Designing an antibody Fv against a bacterial DNA repair protein

The target is a bacterial DNA repair protein: MNSLKYKGYIARIDFDPEDEIFVGRVVGIKDIIGFHGESAKELRQAFEEAVDHYLASCKELNIKPQKSFSGKFVIRLSPEIHEKVALAAAETHKSLNSWIEDVLRTHVKVT

The starting antibody Fv, numbered sequentially along each chain: VH: EVQLVESGGDLVKPGGSLKLSCAASGFTFRKYYMSWVRQTPDKRLEWVATIRSRRGRTYYPDSVKGRFTISRDNAKNTLYLQMSSLKSEDSAMYYCARLRYYYSIYFDYWGQGTLVTVSA VL: DIVMTQSPSSLTVTAGEKVTMSCTSSQSLYYYFWGVNLLTWYQQKPGQPPKVLIYWASTRYSGVPDRFTGSGSGTDFTLTISSVQAEDLAVYYCQNTRSKITTFGGGTKLELK

Co-folded model of the target and the binder:
Amino acid sequence: MNSLKYKGYIARIDFDPEDEIFVGRVVGIKDIIGFHGESAKELRQAFEEAVDHYLASCKELNIKPQKSFSGKFVIRLSPEIHEKVALAAAETHKSLNSWIEDVLRTHVKVT
Amino acid sequence: EVQLVESGGDLVKPGGSLKLSCAASGFTFRKYYMSWVRQTPDKRLEWVATIRSRRGRTYYPDSVKGRFTISRDNAKNTLYLQMSSLKSEDSAMYYCARLRYYYSIYFDYWGQGTLVTVSA
Amino acid sequence: DIVMTQSPSSLTVTAGEKVTMSCTSSQSLYYYFWGVNLLTWYQQKPGQPPKVLIYWASTRYSGVPDRFTGSGSGTDFTLTISSVQAEDLAVYYCQNTRSKITTFGGGTKLELK
Repeated sequence: MNSLKYKGYIARIDFDPEDEIFVGRVVGIKDIIGFHGESAKELRQAFEEAVDHYLASCKELNIKPQKSFSGKFVIRLSPEIHEKVALAAAETHKSLNSWIEDVLRTHVKVT
Repeated sequence: EVQLVESGGDLVKPGGSLKLSCAASGFTFRKYYMSWVRQTPDKRLEWVATIRSRRGRTYYPDSVKGRFTISRDNAKNTLYLQMSSLKSEDSAMYYCARLRYYYSIYFDYWGQGTLVTVSA
Repeated sequence: DIVMTQSPSSLTVTAGEKVTMSCTSSQSLYYYFWGVNLLTWYQQKPGQPPKVLIYWASTRYSGVPDRFTGSGSGTDFTLTISSVQAEDLAVYYCQNTRSKITTFGGGTKLELK
């Protein structure tokens, strides 16, 4: 996956064949923050400029910036799966979070 | 409050040169892309130039490319437009404008404008 | 360059009426990578610079009254004012922001009887 990172924001990149330029979009937030460049260096600079602009705009409007990924989310599990995961974590001397993260890490890396 | 104040508009002869300035305040100037947009006497709007926030990448339509140069001084919060080889069709009100969200190129704040008249 | 065409060139209406004006582009303004139509509407009152009303075809800029609605997609876009007020006397411009060379429509002048 082609991506850029800056100040806790992640962007996906692509090529626009119509304008013959590289384009990017910040992911993991509701707002749409786009940027473009004619080279890899220009694209990275445009990404950093777009993030800095977004943060400055949020400050100007007294709005809390959205964050791409906090590392926190809520899942709902059946009671049976919840119990099995808790027991598996205890068997390996890990917290619930640590055990779950290890499992998720294996799956995201494989793909 | 965001303010953009243009200056330097004047009456000039064809072939002449002129430098416009735009003083910016009320926002973090160095973090915004800036543009010049002009409005001709018939009230049509025409984009003239854009400059990126950090480094000197600039963009122009063919109508002014090679004759106009946009620049900025982030330490002085000032945007410039150097115009040369002026033609009668360059007569317009010249607006300094701030861009929001880089690729969209929409102008969320405009100055009051400075008038340029090119006439023999 | 993408040519932007606005119609009508002027409108005269009574306060409280619904007004609709059109903007068409020579090429689609939909940008699938960002999922938006890259069209912006501006209002220019007499003696003032333009002021942004709507971006991405349908998103109101902060502070813009609910009576202003942008709609459409692709090549056909509409600005609607649901109940015209005296302060809405202005020229309205659309702008293509899809291409590197941004272009404006010729404007629609709104006048009150």

Every structure and every effect on binding described here is a computer prediction, not a measurement.

What does heavy S53R + Y109W do to the starting design?

Result: predicted affinity is about the same. Heavy Ser53 only grazes target Glu49, whereas the arginine forms a salt bridge with target Glu42, and heavy position 109 loses its faint contact with target Glu60. The binder shifts, and heavy Arg52 and Arg57 lose their own bridges to Glu42, so the charge pairs seem merely reshuffled. Neither swap is kept.

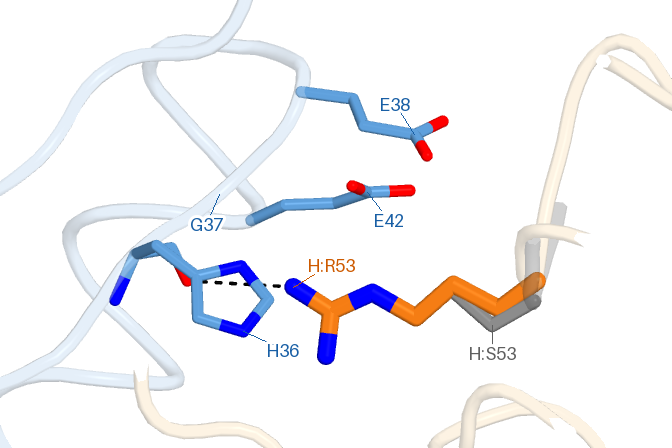
Heavy S53R near target Glu38 and Glu42, with the old binder overlaid on the new pose, the old side chain gray, the new one orange and target residues blue. In every panel, a dashed line is a polar contact in that particular model; the text goes by what most predictions agree on, which may be fewer bonds.

How does light K100R compare with the start?

Result: the swap is predicted to be tolerated, with no real gain. Arginine preserves the lysine's salt bridge to target Glu38, as its positive charge would suggest, but gives up contact with target Ile21. The starting design stays.

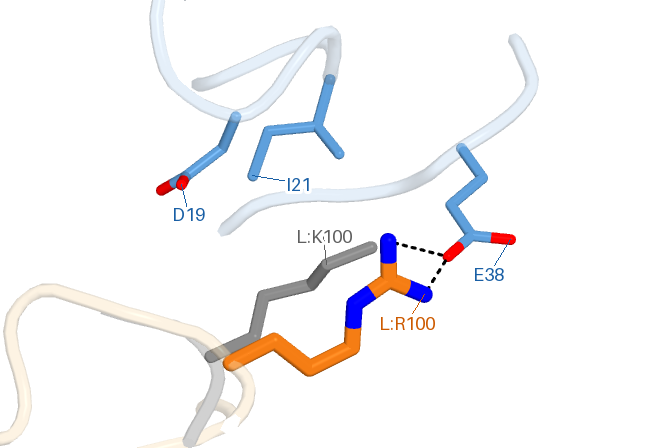
Light K100R beside target Asp19, Ile21 and Glu38.

What happens when heavy Y103F removes a hydroxyl group?

Result: the design performs about as well in silico and is not kept. The tyrosine hydrogen-bonds to target Asp19 and rests against Ile21 and His36, while phenylalanine only brushes target Asp16. The binder shifts, and new hydrogen bonds from heavy Tyr33 and Arg52 may compensate.

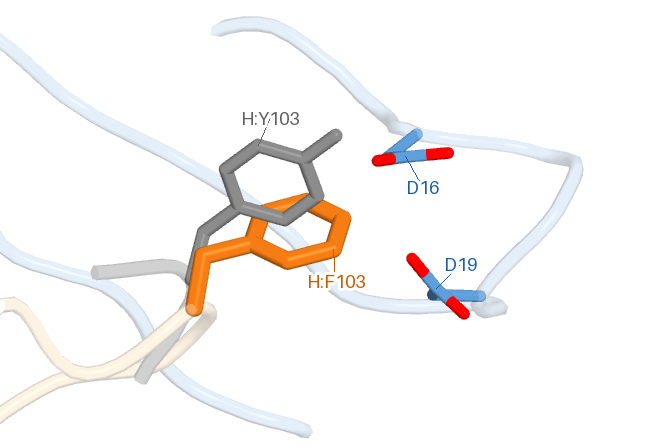
Heavy Y103F near target Asp16 and Asp19, with the old binder overlaid on the new pose.

What about heavy Y102P, next door in CDR-H3?

Result: predicted affinity increases. The tyrosine lies against Phe35 on a target strand, whereas proline meets Ala50 and His53 on a target helix. Its compact ring may fit that surface well while stiffening the loop. This becomes the best design so far.

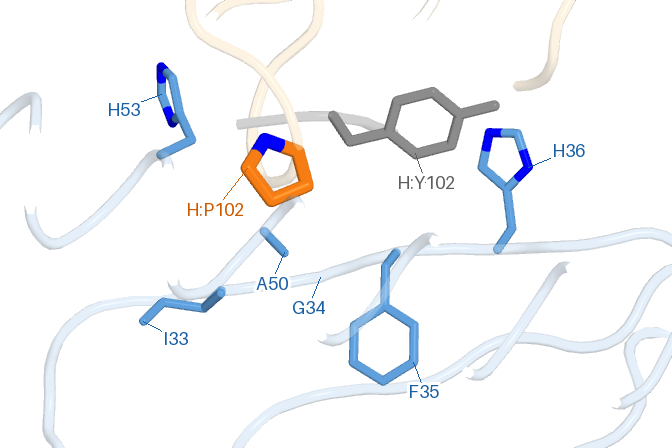
Heavy Y102P among target Phe35, Ala50 and His53.

With that proline in place, what does heavy R55S + light K100R do?

Result: the design is a better predicted binder, and both swaps are kept. In CDR-H2, heavy Arg55 hardly reaches target Gln45, but the small serine settles against it and hydrogen-bonds to target Glu49 through both backbone and side chain. Light Arg100 maintains the bridge to target Glu38. Since light K100R alone made little difference earlier, the serine is the likelier contributor.

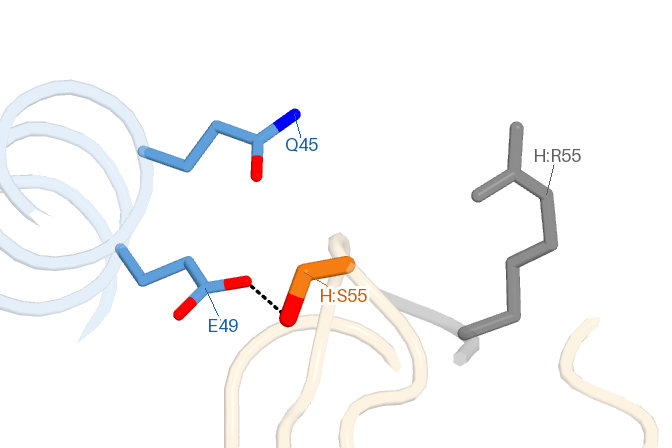
Heavy R55S beside target Gln45 and Glu49, with the old binder overlaid on the new pose.

How does a neighboring serine, heavy R54S, fare?

Result: predicted affinity hardly moves, and the swap is set aside. The arginine's salt bridge to target Glu48 goes, but serine retains the backbone hydrogen bond to target Glu49 and adds one from its hydroxyl. Heavy Lys31 also gains a bridge to target Asp52, so the changes plausibly cancel.

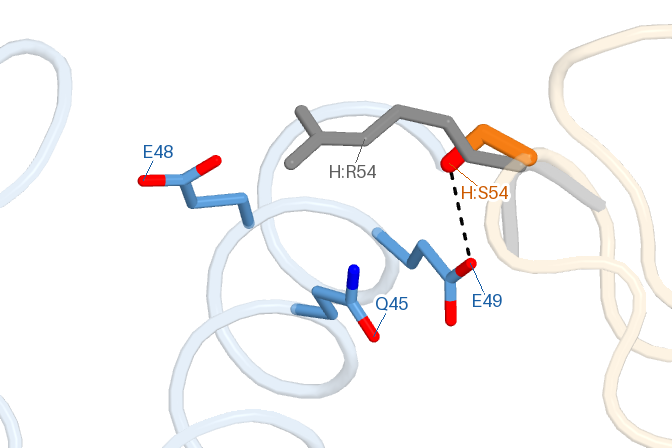
Heavy R54S near target Gln45, Glu48 and Glu49.

What comes of heavy Y33W, a larger ring in CDR-H1?

Result: the swap is predicted to be severely damaging and is dropped. Both residues hydrogen-bond to target Glu49, but only tyrosine also fits snugly against it. Elsewhere, light Phe33 loses contact with target Phe15 and Asp16. Tryptophan may be too bulky here, although these modest changes do not fully explain so large a fall.

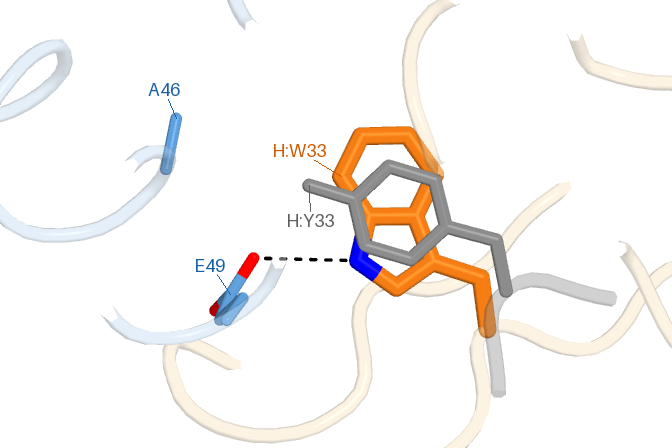
Heavy Y33W beside target Ala46 and Glu49.

What does heavy R30S + R54S + Y103F do as a set?

Result: it outperforms the best design so far in silico, and all three swaps carry forward. Heavy position 30 has no lasting target contact before or after. Heavy Ser54 gives up the bridge to target Glu48 but stays against Glu49, and the ring at heavy 103 moves from target Gly34, where it now sits, to hydrophobic Ile32. Heavy Lys31 gains a bridge to target Asp52, and light Arg100 reaches target Ile21. Heavy R54S and Y103F were each neutral alone and R30S is untested alone, so no single swap earns the credit.

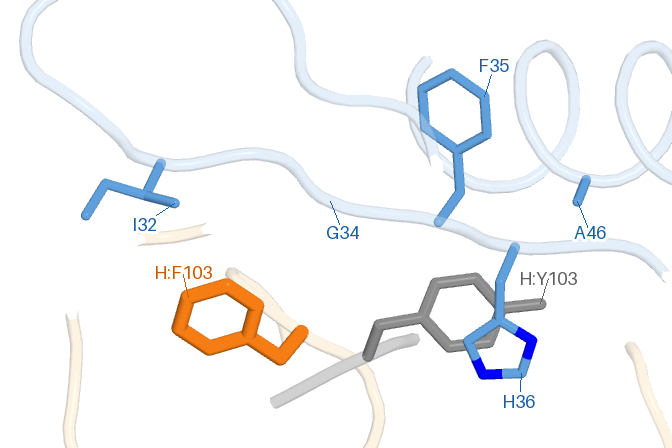
Heavy Y103F near target Ile32, Gly34 and Phe35.

Does light Y61Q, in CDR-L2, alter the picture?

Result: the design is predicted to bind about equally well, and the swap is not kept. Neither side chain holds a contact with the target, which fits that outcome.

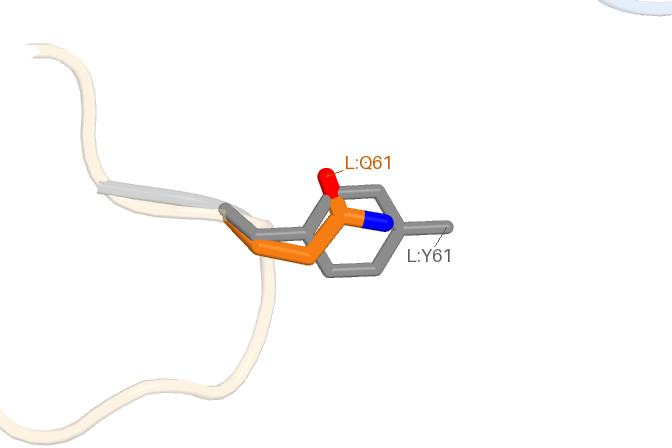
Light Y61Q, with no target residue close enough to draw.

And light L38Q, in CDR-L1?

Result: this swap is predicted to be advantageous and is kept. Neither leucine nor glutamine steadily touches the target, so any effect is presumably indirect. Heavy Pro102 gains contact with target His53, and light Tyr31 with target Asp16. Heavy Arg100 trades a hydrogen bond to target Ser57 for a backbone bond to His53, which loses those from heavy Lys31 and Tyr101. These rearrangements offer no clear explanation.

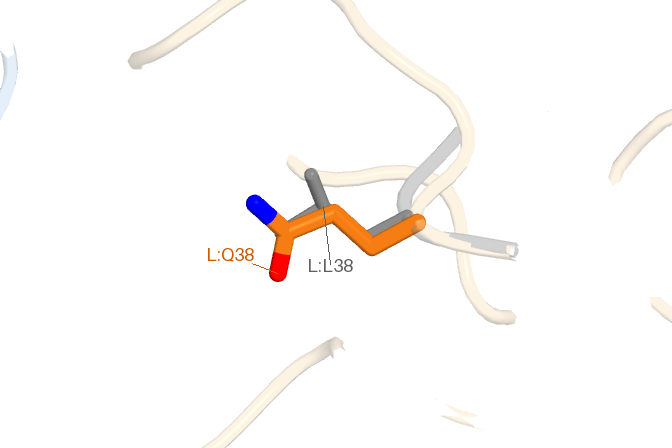
Light L38Q, with no target residue within drawing range.

What follows from light Y31L in the same loop?

Result: predicted affinity decreases, so the tyrosine stays. It hydrogen-bonds to target Asp16 and lies against both Asp16 and Val23, whereas leucine only skims Asp16. This part of the target appears to favor the ring's reach and its hydroxyl.

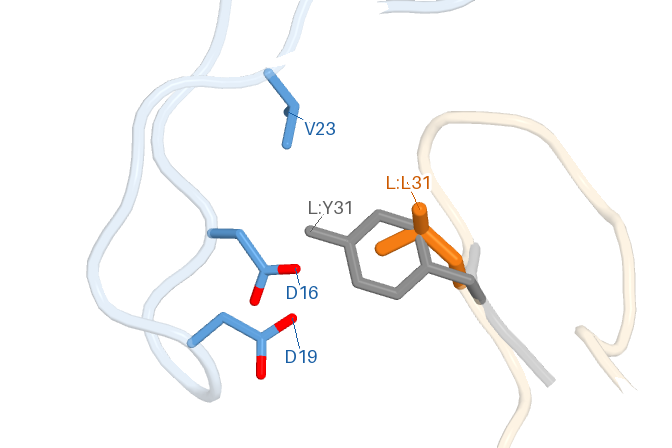
Light Y31L near target Asp16, Asp19 and Val23.

How does heavy R57I + heavy P102T + light W34Y compare?

Result: the set is predicted to be tolerated but no better, and is not kept. Heavy Ile57 still touches target Glu42 but cannot form the arginine's bridges to Glu38 and Glu42. Heavy Thr102 retains contact with target Ala50 and His53 and adds a hydrogen bond to the backbone of Gly34. Light Tyr34 preserves most of the tryptophan's contacts, losing target Val23 but bonding to the backbone of Phe35. The new hydrogen bonds may offset the lost charge pairs.

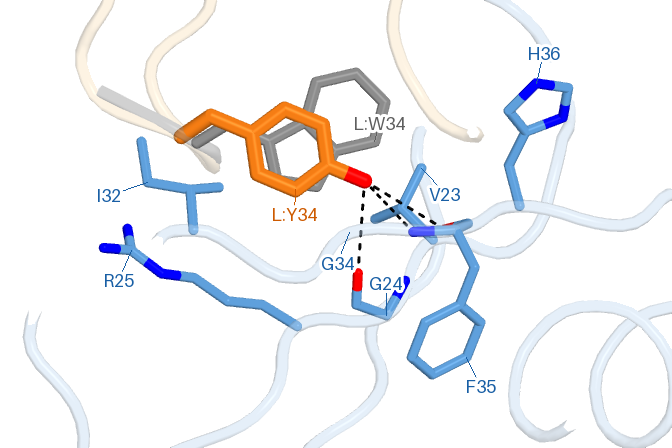
Light W34Y among target Val23, Gly24, Arg25, Ile32, Gly34 and Phe35.

What is the effect of heavy Y33R + S55G + R98K?

Result: the design is a far poorer predicted binder and is discarded. Heavy Arg33 forms a salt bridge with target Glu49 in place of the tyrosine's hydrogen bond and close fit. Heavy Gly55 loses the serine's hold on target Gln45 and Glu49, and heavy Lys98, though still positive, no longer bridges to target Glu60. Heavy Lys31 also lets go of target Asp52. A loosened grip on the helix is a plausible cause, but no single swap can be blamed.

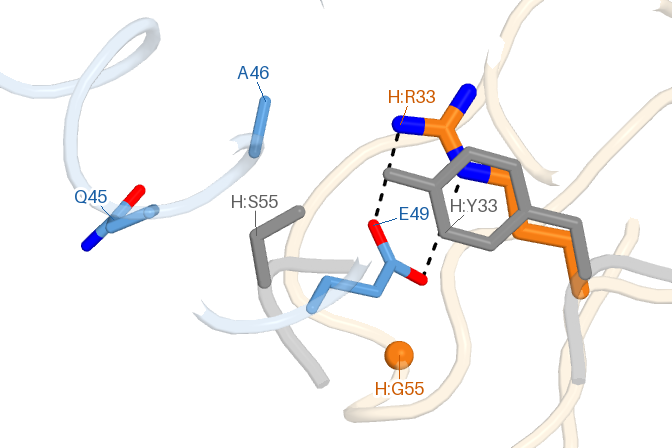
Heavy Y33R + S55G near target Gln45, Ala46 and Glu49.

What does heavy Y59T do in CDR-H2?

Result: predicted binding is essentially unchanged, and the swap is not kept. By this stage the tyrosine only grazes target His36, so probably little is lost when threonine makes no lasting contact.

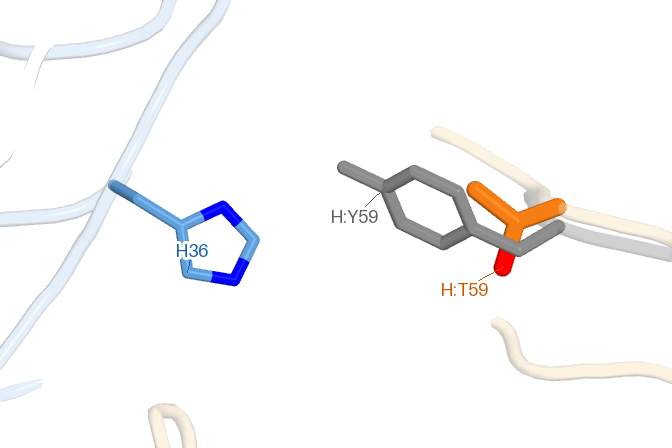
Heavy Y59T near target His36.

The best design overall carries heavy R30S + R54S + R55S + Y102P + Y103F and light L38Q + K100R. It is predicted to bind far better than the start, and its interface is modelled with confidence.

Its sequence: VH: EVQLVESGGDLVKPGGSLKLSCAASGFTFSKYYMSWVRQTPDKRLEWVATIRSSSGRTYYPDSVKGRFTISRDNAKNTLYLQMSSLKSEDSAMYYCARLRYPFSIYFDYWGQGTLVTVSA VL: DIVMTQSPSSLTVTAGEKVTMSCTSSQSLYYYFWGVNQLTWYQQKPGQPPKVLIYWASTRYSGVPDRFTGSGSGTDFTLTISSVQAEDLAVYYCQNTRSRITTFGGGTKLELK

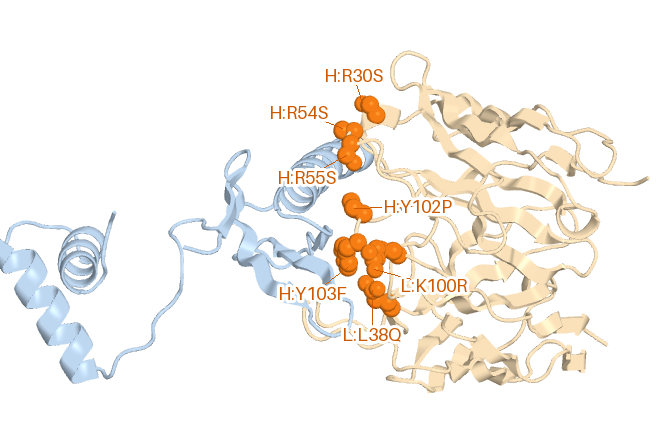
The final complex, with the target pale blue, the binder pale orange and side chains that differ from the start as orange spheres.

So what does this target want from a binder? Along its acidic helix, the predictions favor close-fitting hydrogen-bond partners for target Glu49: tyrosine at heavy 33 and a small serine at heavy 55. A compact residue at heavy 102, such as proline, suits target Ala50 and His53. Positive side chains meet the surrounding acids, with heavy Lys31 at target Asp52, heavy Arg98 at Glu60, heavy Arg57 and light Arg100 at Glu38, and light Arg98 at Asp19. Across the target's strands and nearby Ile32, the modelled interface rests on aromatic rings: light Tyr31, Phe33, Trp34 and Trp56, and heavy Phe103.

The predictions argue against tryptophan at heavy 33, leucine at light 31, and giving up heavy Tyr33, Ser55 and Arg98 together. Nor do they reward positive charge for its own sake: even on this acidic surface, a small polar residue that fits can serve as well as an arginine, or better.